Side-chain substitutions in a nanobody against an HTH tetR-type domain-containing protein

The target is an HTH tetR-type domain-containing protein: MTARSSKAREIMACTRQLLTAGGYKSFSYADIAAQVDIRKASIHHHFPGKADLVKAVVEEYRAEAQAGMQAMDEQINDPLNEVKAYVDYWAHCIKEGTSPFCICAMLAAEMPTLPPDVATEVSGHFSDLSGWLARQLSKGAASGVFQLSDSAENEAKTLMASVHGAMLAARAFNNAGMFEQITYPLLHKLIKNV

The starting nanobody, numbered sequentially along its chain, is: EVQLLESGGGEVQPGGSLRLSCAASGFTISDSSTSWYRQAPGKQREWVSVITSSGLTFYAESVKGRFTISRDNAKNTLYLQMSSLRAEDTAVYYCAKESWEFPYYSLYWGQGTLVTVKP

In silico complex, binder last:
């Protein structure tokens, strides 16, 4: 976490909620100003443009995701339970309603029109996540825990895409429980001799 | 407050069986993933098994086929049925609840129950 002012952090938190709900094009500085109860000029002081603000939010999101993956590596150190913990993180967020959708997935749907600096951070997040998943899948395959039908890299992208698709399905059907109903059988299919 | 209280540990002969229990309070056991970990003397704590909120189960390779995780939602209690016990299973066994305290993954732990498999 960087040392930002309290107001900058409030602006970023509001922006994260708006991105989760509707993506890049769904809000303006006027929406943030109303929700945080500040003037638009104060937002511009901290973040000159919308691209600057959203880039900062995605950078923070990436740092948080990497810290989470590192915490799982340190505390679990088992490829099966780490992959399961990744899925459980999203199941928890969706069930509690605290972060019911990945902001990078929302932004990826808008990729053709995103500012280049934002697009770079979104791509970076998916590279970070798929790389970590591929390492877990590779470790588990080498130890005989997983059975893979393709390279660890391709299986990681498939799993990542399926988790994000399950988020979309949960939202589309207004059914938080659907996330687990889709994702947990996919985990079971990865296990050797199942 | 989340609390986890393990019981059922003790001494057992090789090839024997034990059933561990973990009484949970401060949360509903079917609302999150709950797991068993163990720590042998001089070793790092290692994952043993997990049961998800939907009831799906996963096992470490070292215990697969010998241990069964389960829960009783009415009693808010997690179980580990251990069979075909070996000397290498000697450890303190911990019940754990997954938690995501923003922004990090963490585990709530019980106090542990000792399982000793006699040589």

All structures and binding effects described here are predicted by computation, not measured in a laboratory.

1. If the binder is given S54R in CDR2, it is predicted to bind less strongly than the starting design. S54 only grazes the target's E180 and Y184. An arginine might be expected to pair with the glutamate, but the mutant cannot be placed reliably on the target, so the cause of the loss is unclear. The starting design remains the parent, the best design so far and the basis of the next mutant.

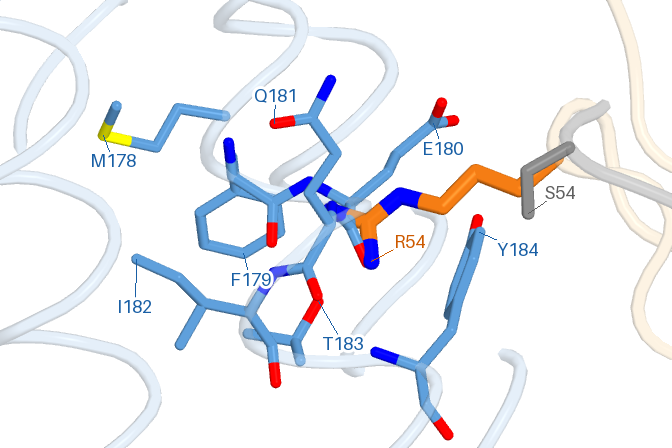
S54R is laid onto the parent's pose near target E180 and Y184, with the old side chain in gray, the new one in orange and target residues in blue. Each close-up shows one of several predicted models, with close polar atoms joined by dashes; the text counts only contacts that most of the models share.

2. Relative to the parent, E98N in CDR3 makes the predicted interaction far weaker. E98 forms a salt bridge with the target's K84, while also lying against the like-charged D88. Neutral asparagine would ease that repulsion but gives up the ion pair, and no dependable binding mode emerges. The salt bridge probably outweighs the repulsion, and E98 stays.

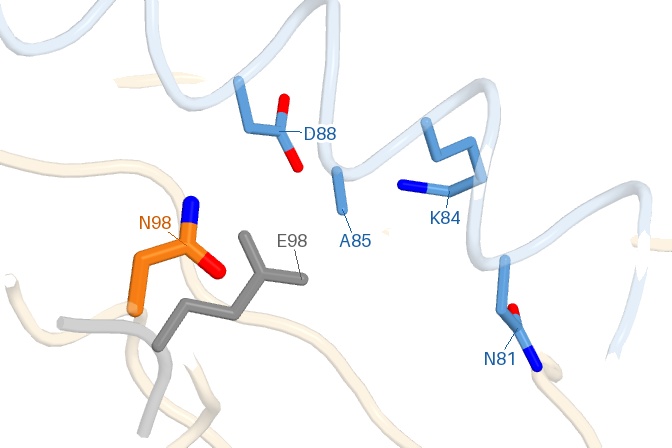
E98N is shown with target N81, K84, A85 and D88.

3. For Y105T in CDR3, the prediction is greatly weakened binding. Y105 rests against the target's M72, I76 and A85, and its backbone hydrogen-bonds to Q75. Threonine is probably too short to cover this nonpolar patch on the target's helices, although the mutant's placement is too uncertain to show it. The parent is unchanged.

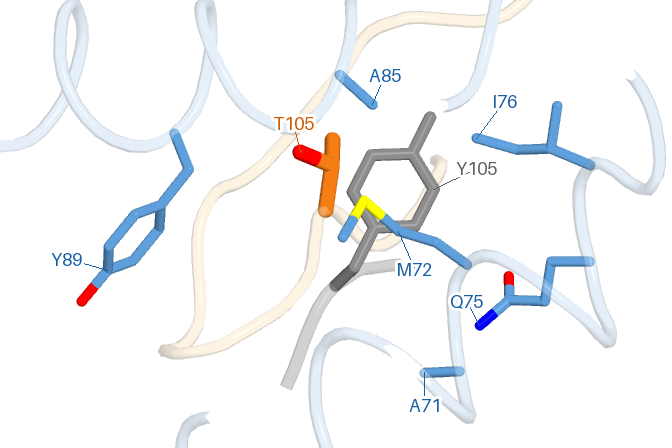
Y105T is overlaid on the parent's pose beside target M72, Q75, I76 and A85.

4. According to the prediction, L107Y in CDR3 makes the binder worse at holding the target. L107 makes only glancing contact with the target's Q75, and the tyrosine mutant yields no trustworthy complex. A larger, stiffer side chain may be hard to accommodate here, but the contacts do not settle the matter. Leucine is retained.

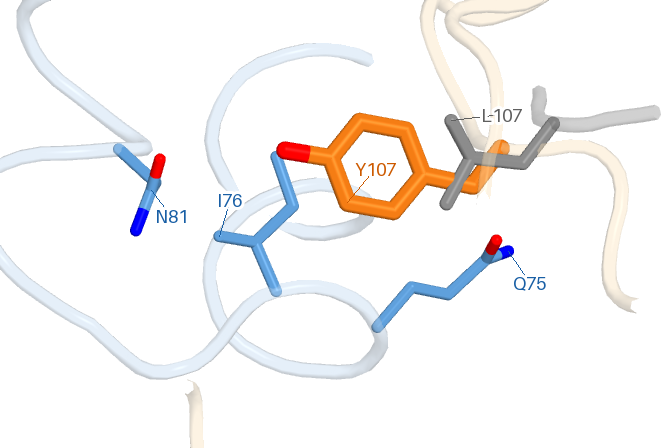
L107Y is shown near target Q75, I76 and N81.

5. With Y59A in CDR2, the modelled association seems to deteriorate. Y59 scarcely reaches the target's L80, so lost contact explains little, and the alanine mutant has no well-defined position on the target. The ring may instead help support the binder's own structure around CDR2. The parent keeps Y59.

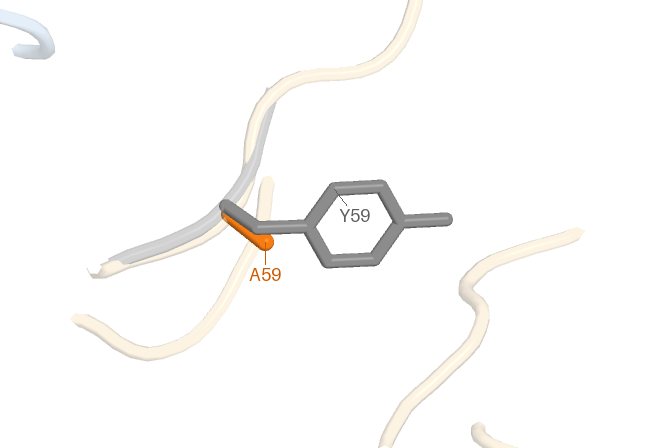
Y59A is laid onto the parent's pose, with no target residue close enough to be drawn.

6. If the binder carries L56Y in CDR2, it is expected to bind far more strongly. Leucine lies against the target's Y184, whereas tyrosine also reaches P185 and H188, suggesting that a broad ring covers this helix face better. Elsewhere, binder S54 gains a hydrogen bond to target E180, binder F58 meets target Y184, and binder Y105 trades side-chain contact with target A85 for Q75. This mutant becomes the parent.

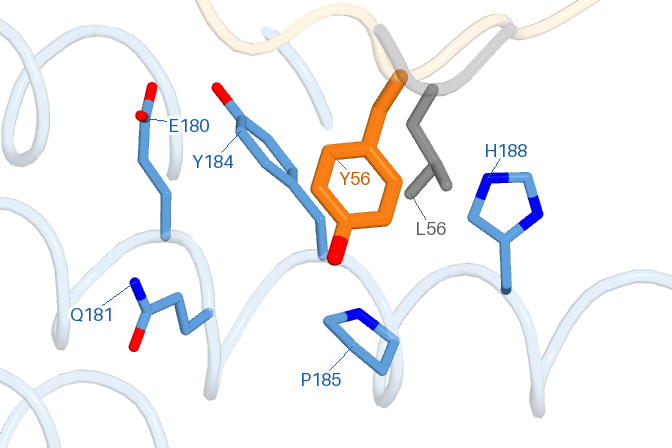
L56Y is shown with target Y184, P185 and H188.

7. Relative to the new parent, Y105F makes the computed interaction stronger. Phenylalanine keeps the contacts with the target's M72, Q75 and I76, preserves the backbone hydrogen bond to Q75, and adds A71. Binder Y104 replaces P103 against target A67, and binder L107 settles against target Q75. Only a hydroxyl is removed, so this largely nonpolar patch appears to prefer a plain ring. Y105F is carried forward with L56Y.

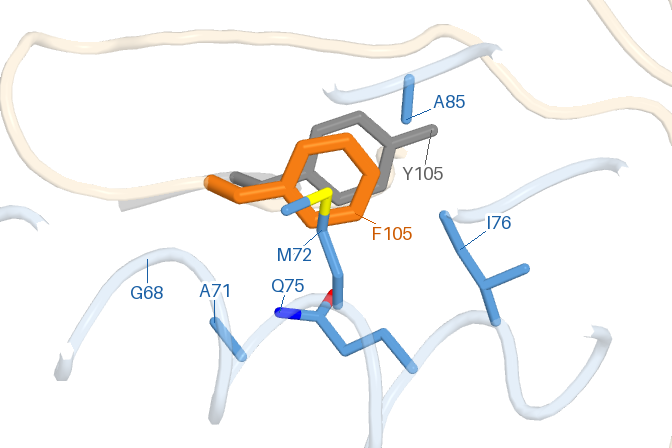
Y105F is shown among target A71, M72, Q75 and I76.

8. The call for F105G is a large drop in predicted binding. Where the ring sits against the target's A71, M72, Q75 and I76, glycine merely brushes G68, A71 and M72, and the backbone hydrogen bond disappears. Binder W100 and P103 shift their contacts, while binder F58 loses target Y184 and L187. Together with the threonine result, this suggests that position 105 needs a large ring to anchor the loop. F105 stays.

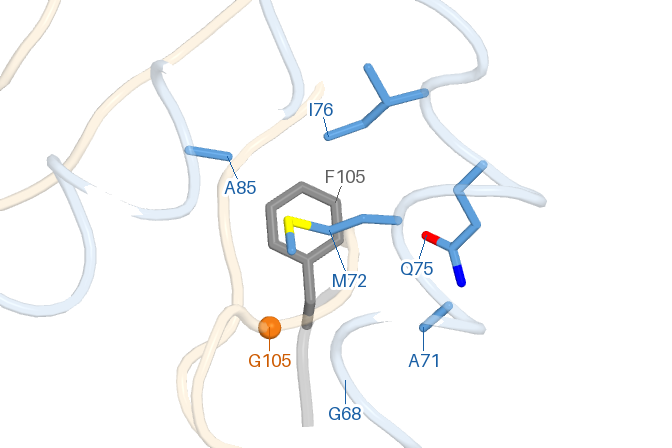
F105G is shown with target G68, A71, M72, Q75 and I76.

9. According to the prediction, F102G in CDR3 makes the binder better at holding the target. F102 contacts the target's R16, E64 and Y89, while glycine retains only a faint touch on Y89, so the contacts do not account for the gain. Perhaps the ring is poorly suited to its charged neighbours, or glycine lets the loop turn with less strain. F102G joins L56Y and Y105F in the parent.

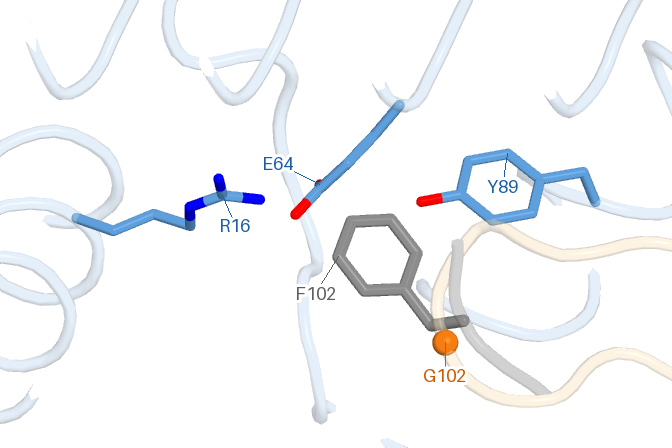
F102G is shown near target R16, E64 and Y89.

10. With P103F in CDR3, the predicted association seems to hold at about the same level. Proline touches the target's E64, and phenylalanine extends this to Y61, A65 and Y89. Binder S53 also gains a hydrogen bond to target K95, and binder Y104 reaches target A71. The added contact brings no clear benefit, possibly because the loop loses proline's rigidity. The parent keeps P103.

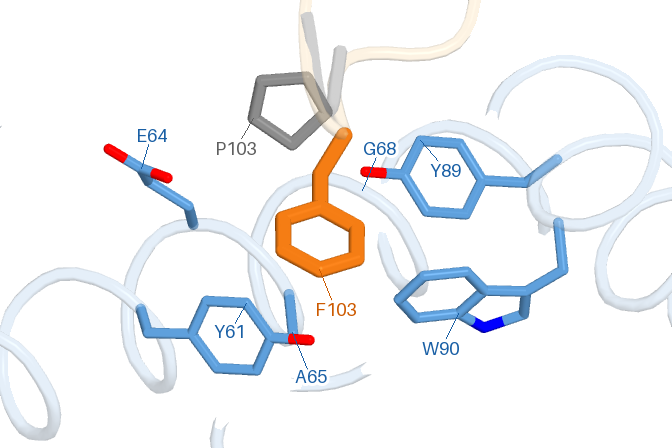
P103F is shown with target Y61, E64, A65 and Y89.

11. If Y56T is introduced, the binder is predicted to bind far less strongly. In the current parent, Y56 lies over the target's Y184 and P185, whereas the threonine mutant finds no convincing arrangement. A short, branched side chain probably cannot span that surface, which also fits the advantage of tyrosine over leucine. Y56 is retained.

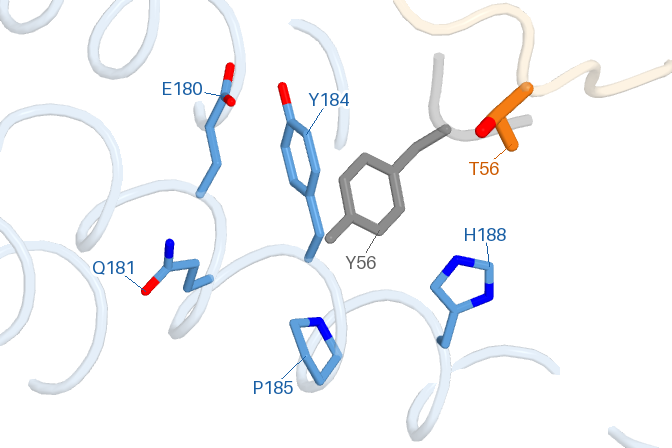
Y56T is shown beside target Y184, P185 and H188.

12. Relative to the parent, W100V in CDR3 makes the modelled interaction much weaker. Tryptophan spans the target's M72 and Y89, while valine touches Y89 and H92 but misses M72. Binder Y104 picks up new contacts, but binder F105 loses both its packing and its backbone hydrogen bond with target Q75, and binder F58 loses target Y184. The large indole may therefore help seat the rest of the interface. W100 stays.

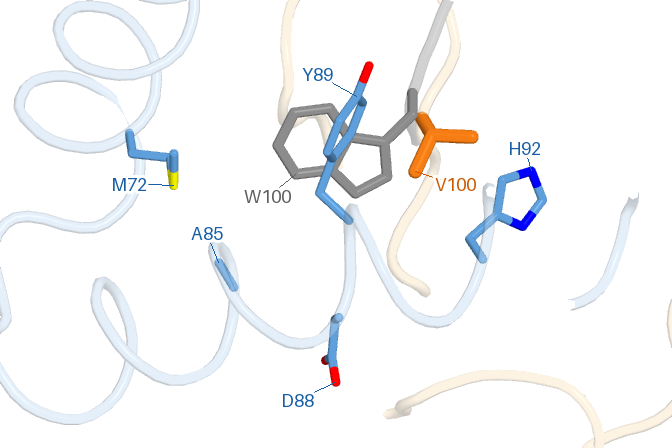
W100V is shown with target M72, Y89 and H92.

13. For S106D in CDR3, the computed verdict is much poorer binding. Serine only skims the target's Q75, and aspartate forms a hydrogen bond to it, while the backbone hydrogen bond from binder T57 to target H188 is lost. That exchange hardly explains so large a drop. One possibility is the cost of drawing a carboxylate out of water without a positive partner. The substitution is not kept.

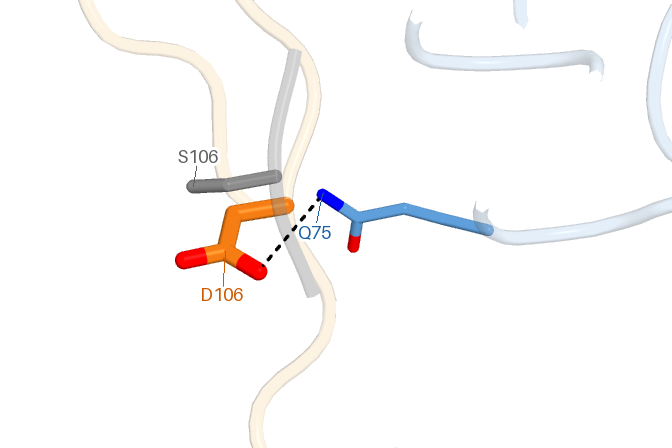
S106D is shown next to target Q75.

14. According to the prediction, T52Y in CDR2 leaves the binder far worse at holding the target. T52 fits against the target's K84 and Y184, and with tyrosine the complex can no longer be modelled with confidence. The space probably suits a compact side chain, so the ring that helps at position 56 may crowd the interface here. T52 remains.

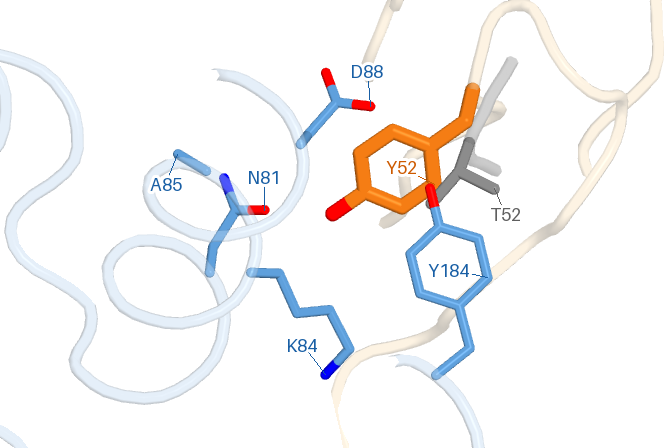
T52Y is shown with target K84, D88 and Y184.

15. With S54K, the computed association seems to weaken. In this parent, serine is only marginally in contact with the target's E180 and Y184. Lysine lies against E180 without forming a salt bridge, although binder D31 gains one with target K95. These contacts do not explain the loss, but since arginine also fares worse, long positive side chains appear unsuited to this position. Serine is kept.

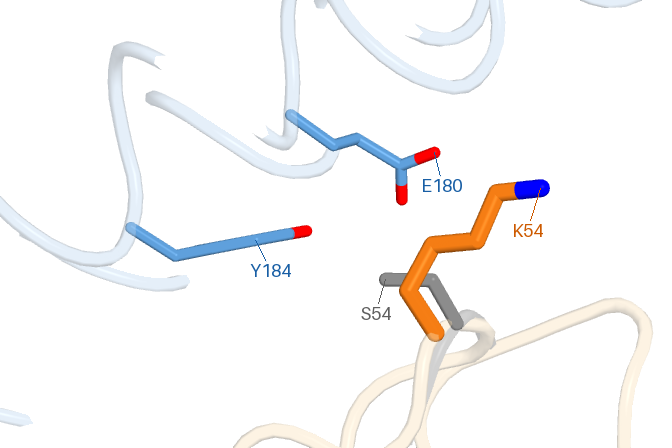
S54K is shown near target E180 and Y184.

16. If the binder receives F58V in CDR2, it is expected to bind much less strongly. F58 occupies a broad, mostly hydrophobic surface formed by the target's L80, K84, Y184, L187, H188 and I191. The valine mutant has no reliable placement, probably because valine, though hydrophobic, is too small to fill this site. The parent stands.

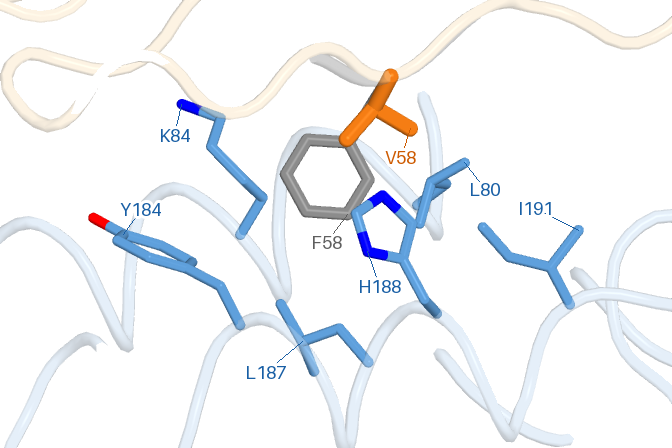
F58V is overlaid on the parent's pose among target L80, K84, Y184, L187, H188 and I191.

The best design of the series combines L56Y, F102G and Y105F. It is predicted to bind far better than the starting nanobody, and its interface is modelled with confidence.

Its sequence is: EVQLLESGGGEVQPGGSLRLSCAASGFTISDSSTSWYRQAPGKQREWVSVITSSGYTFYAESVKGRFTISRDNAKNTLYLQMSSLRAEDTAVYYCAKESWEGPYFSLYWGQGTLVTVKP

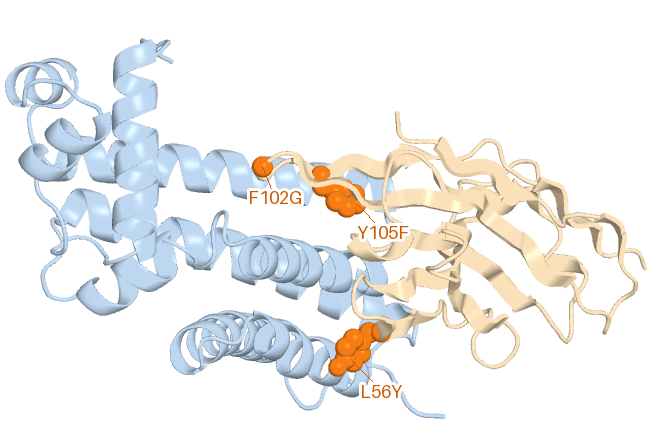
The whole final complex is shown with the target in pale blue, the binder in pale orange and the substituted positions 56, 102 and 105 as orange spheres.

The predictions favor a binder that lays aromatic side chains on the target's helices. In CDR2, F58 fills the surface around target L80, Y184, L187 and I191, and tyrosine at 56 covers target Y184 and P185. In CDR3, W100 spans target M72 and Y89, while position 105 meets target A71, M72, Q75 and I76, where phenylalanine is preferred to tyrosine. Every small replacement tried at these positions causes a large predicted loss.

Among the polar contacts, the predictions favor keeping the negative charge of binder E98 opposite target K84. The final model also has hydrogen bonds from binder S33 to target D88, from binder Y37 to target N81, and from the backbones of binder F105 and L107 to target Q75. Framework W47 rests on target D78, L80 and N81. Binder positions 33, 37 and 47 are not varied, so their preferences remain untested.

Elsewhere, the predictions favor small binder residues: threonine at 52, serine at 54 and 106, and glycine at 102. They argue against tyrosine at 52 or 107, a long positive side chain at 54, aspartate at 106 and removal of the ring at 59. Extra contact alone is a poor guide, since adding a ring at 103 leaves predicted binding about the same, while removing one at 102 improves it.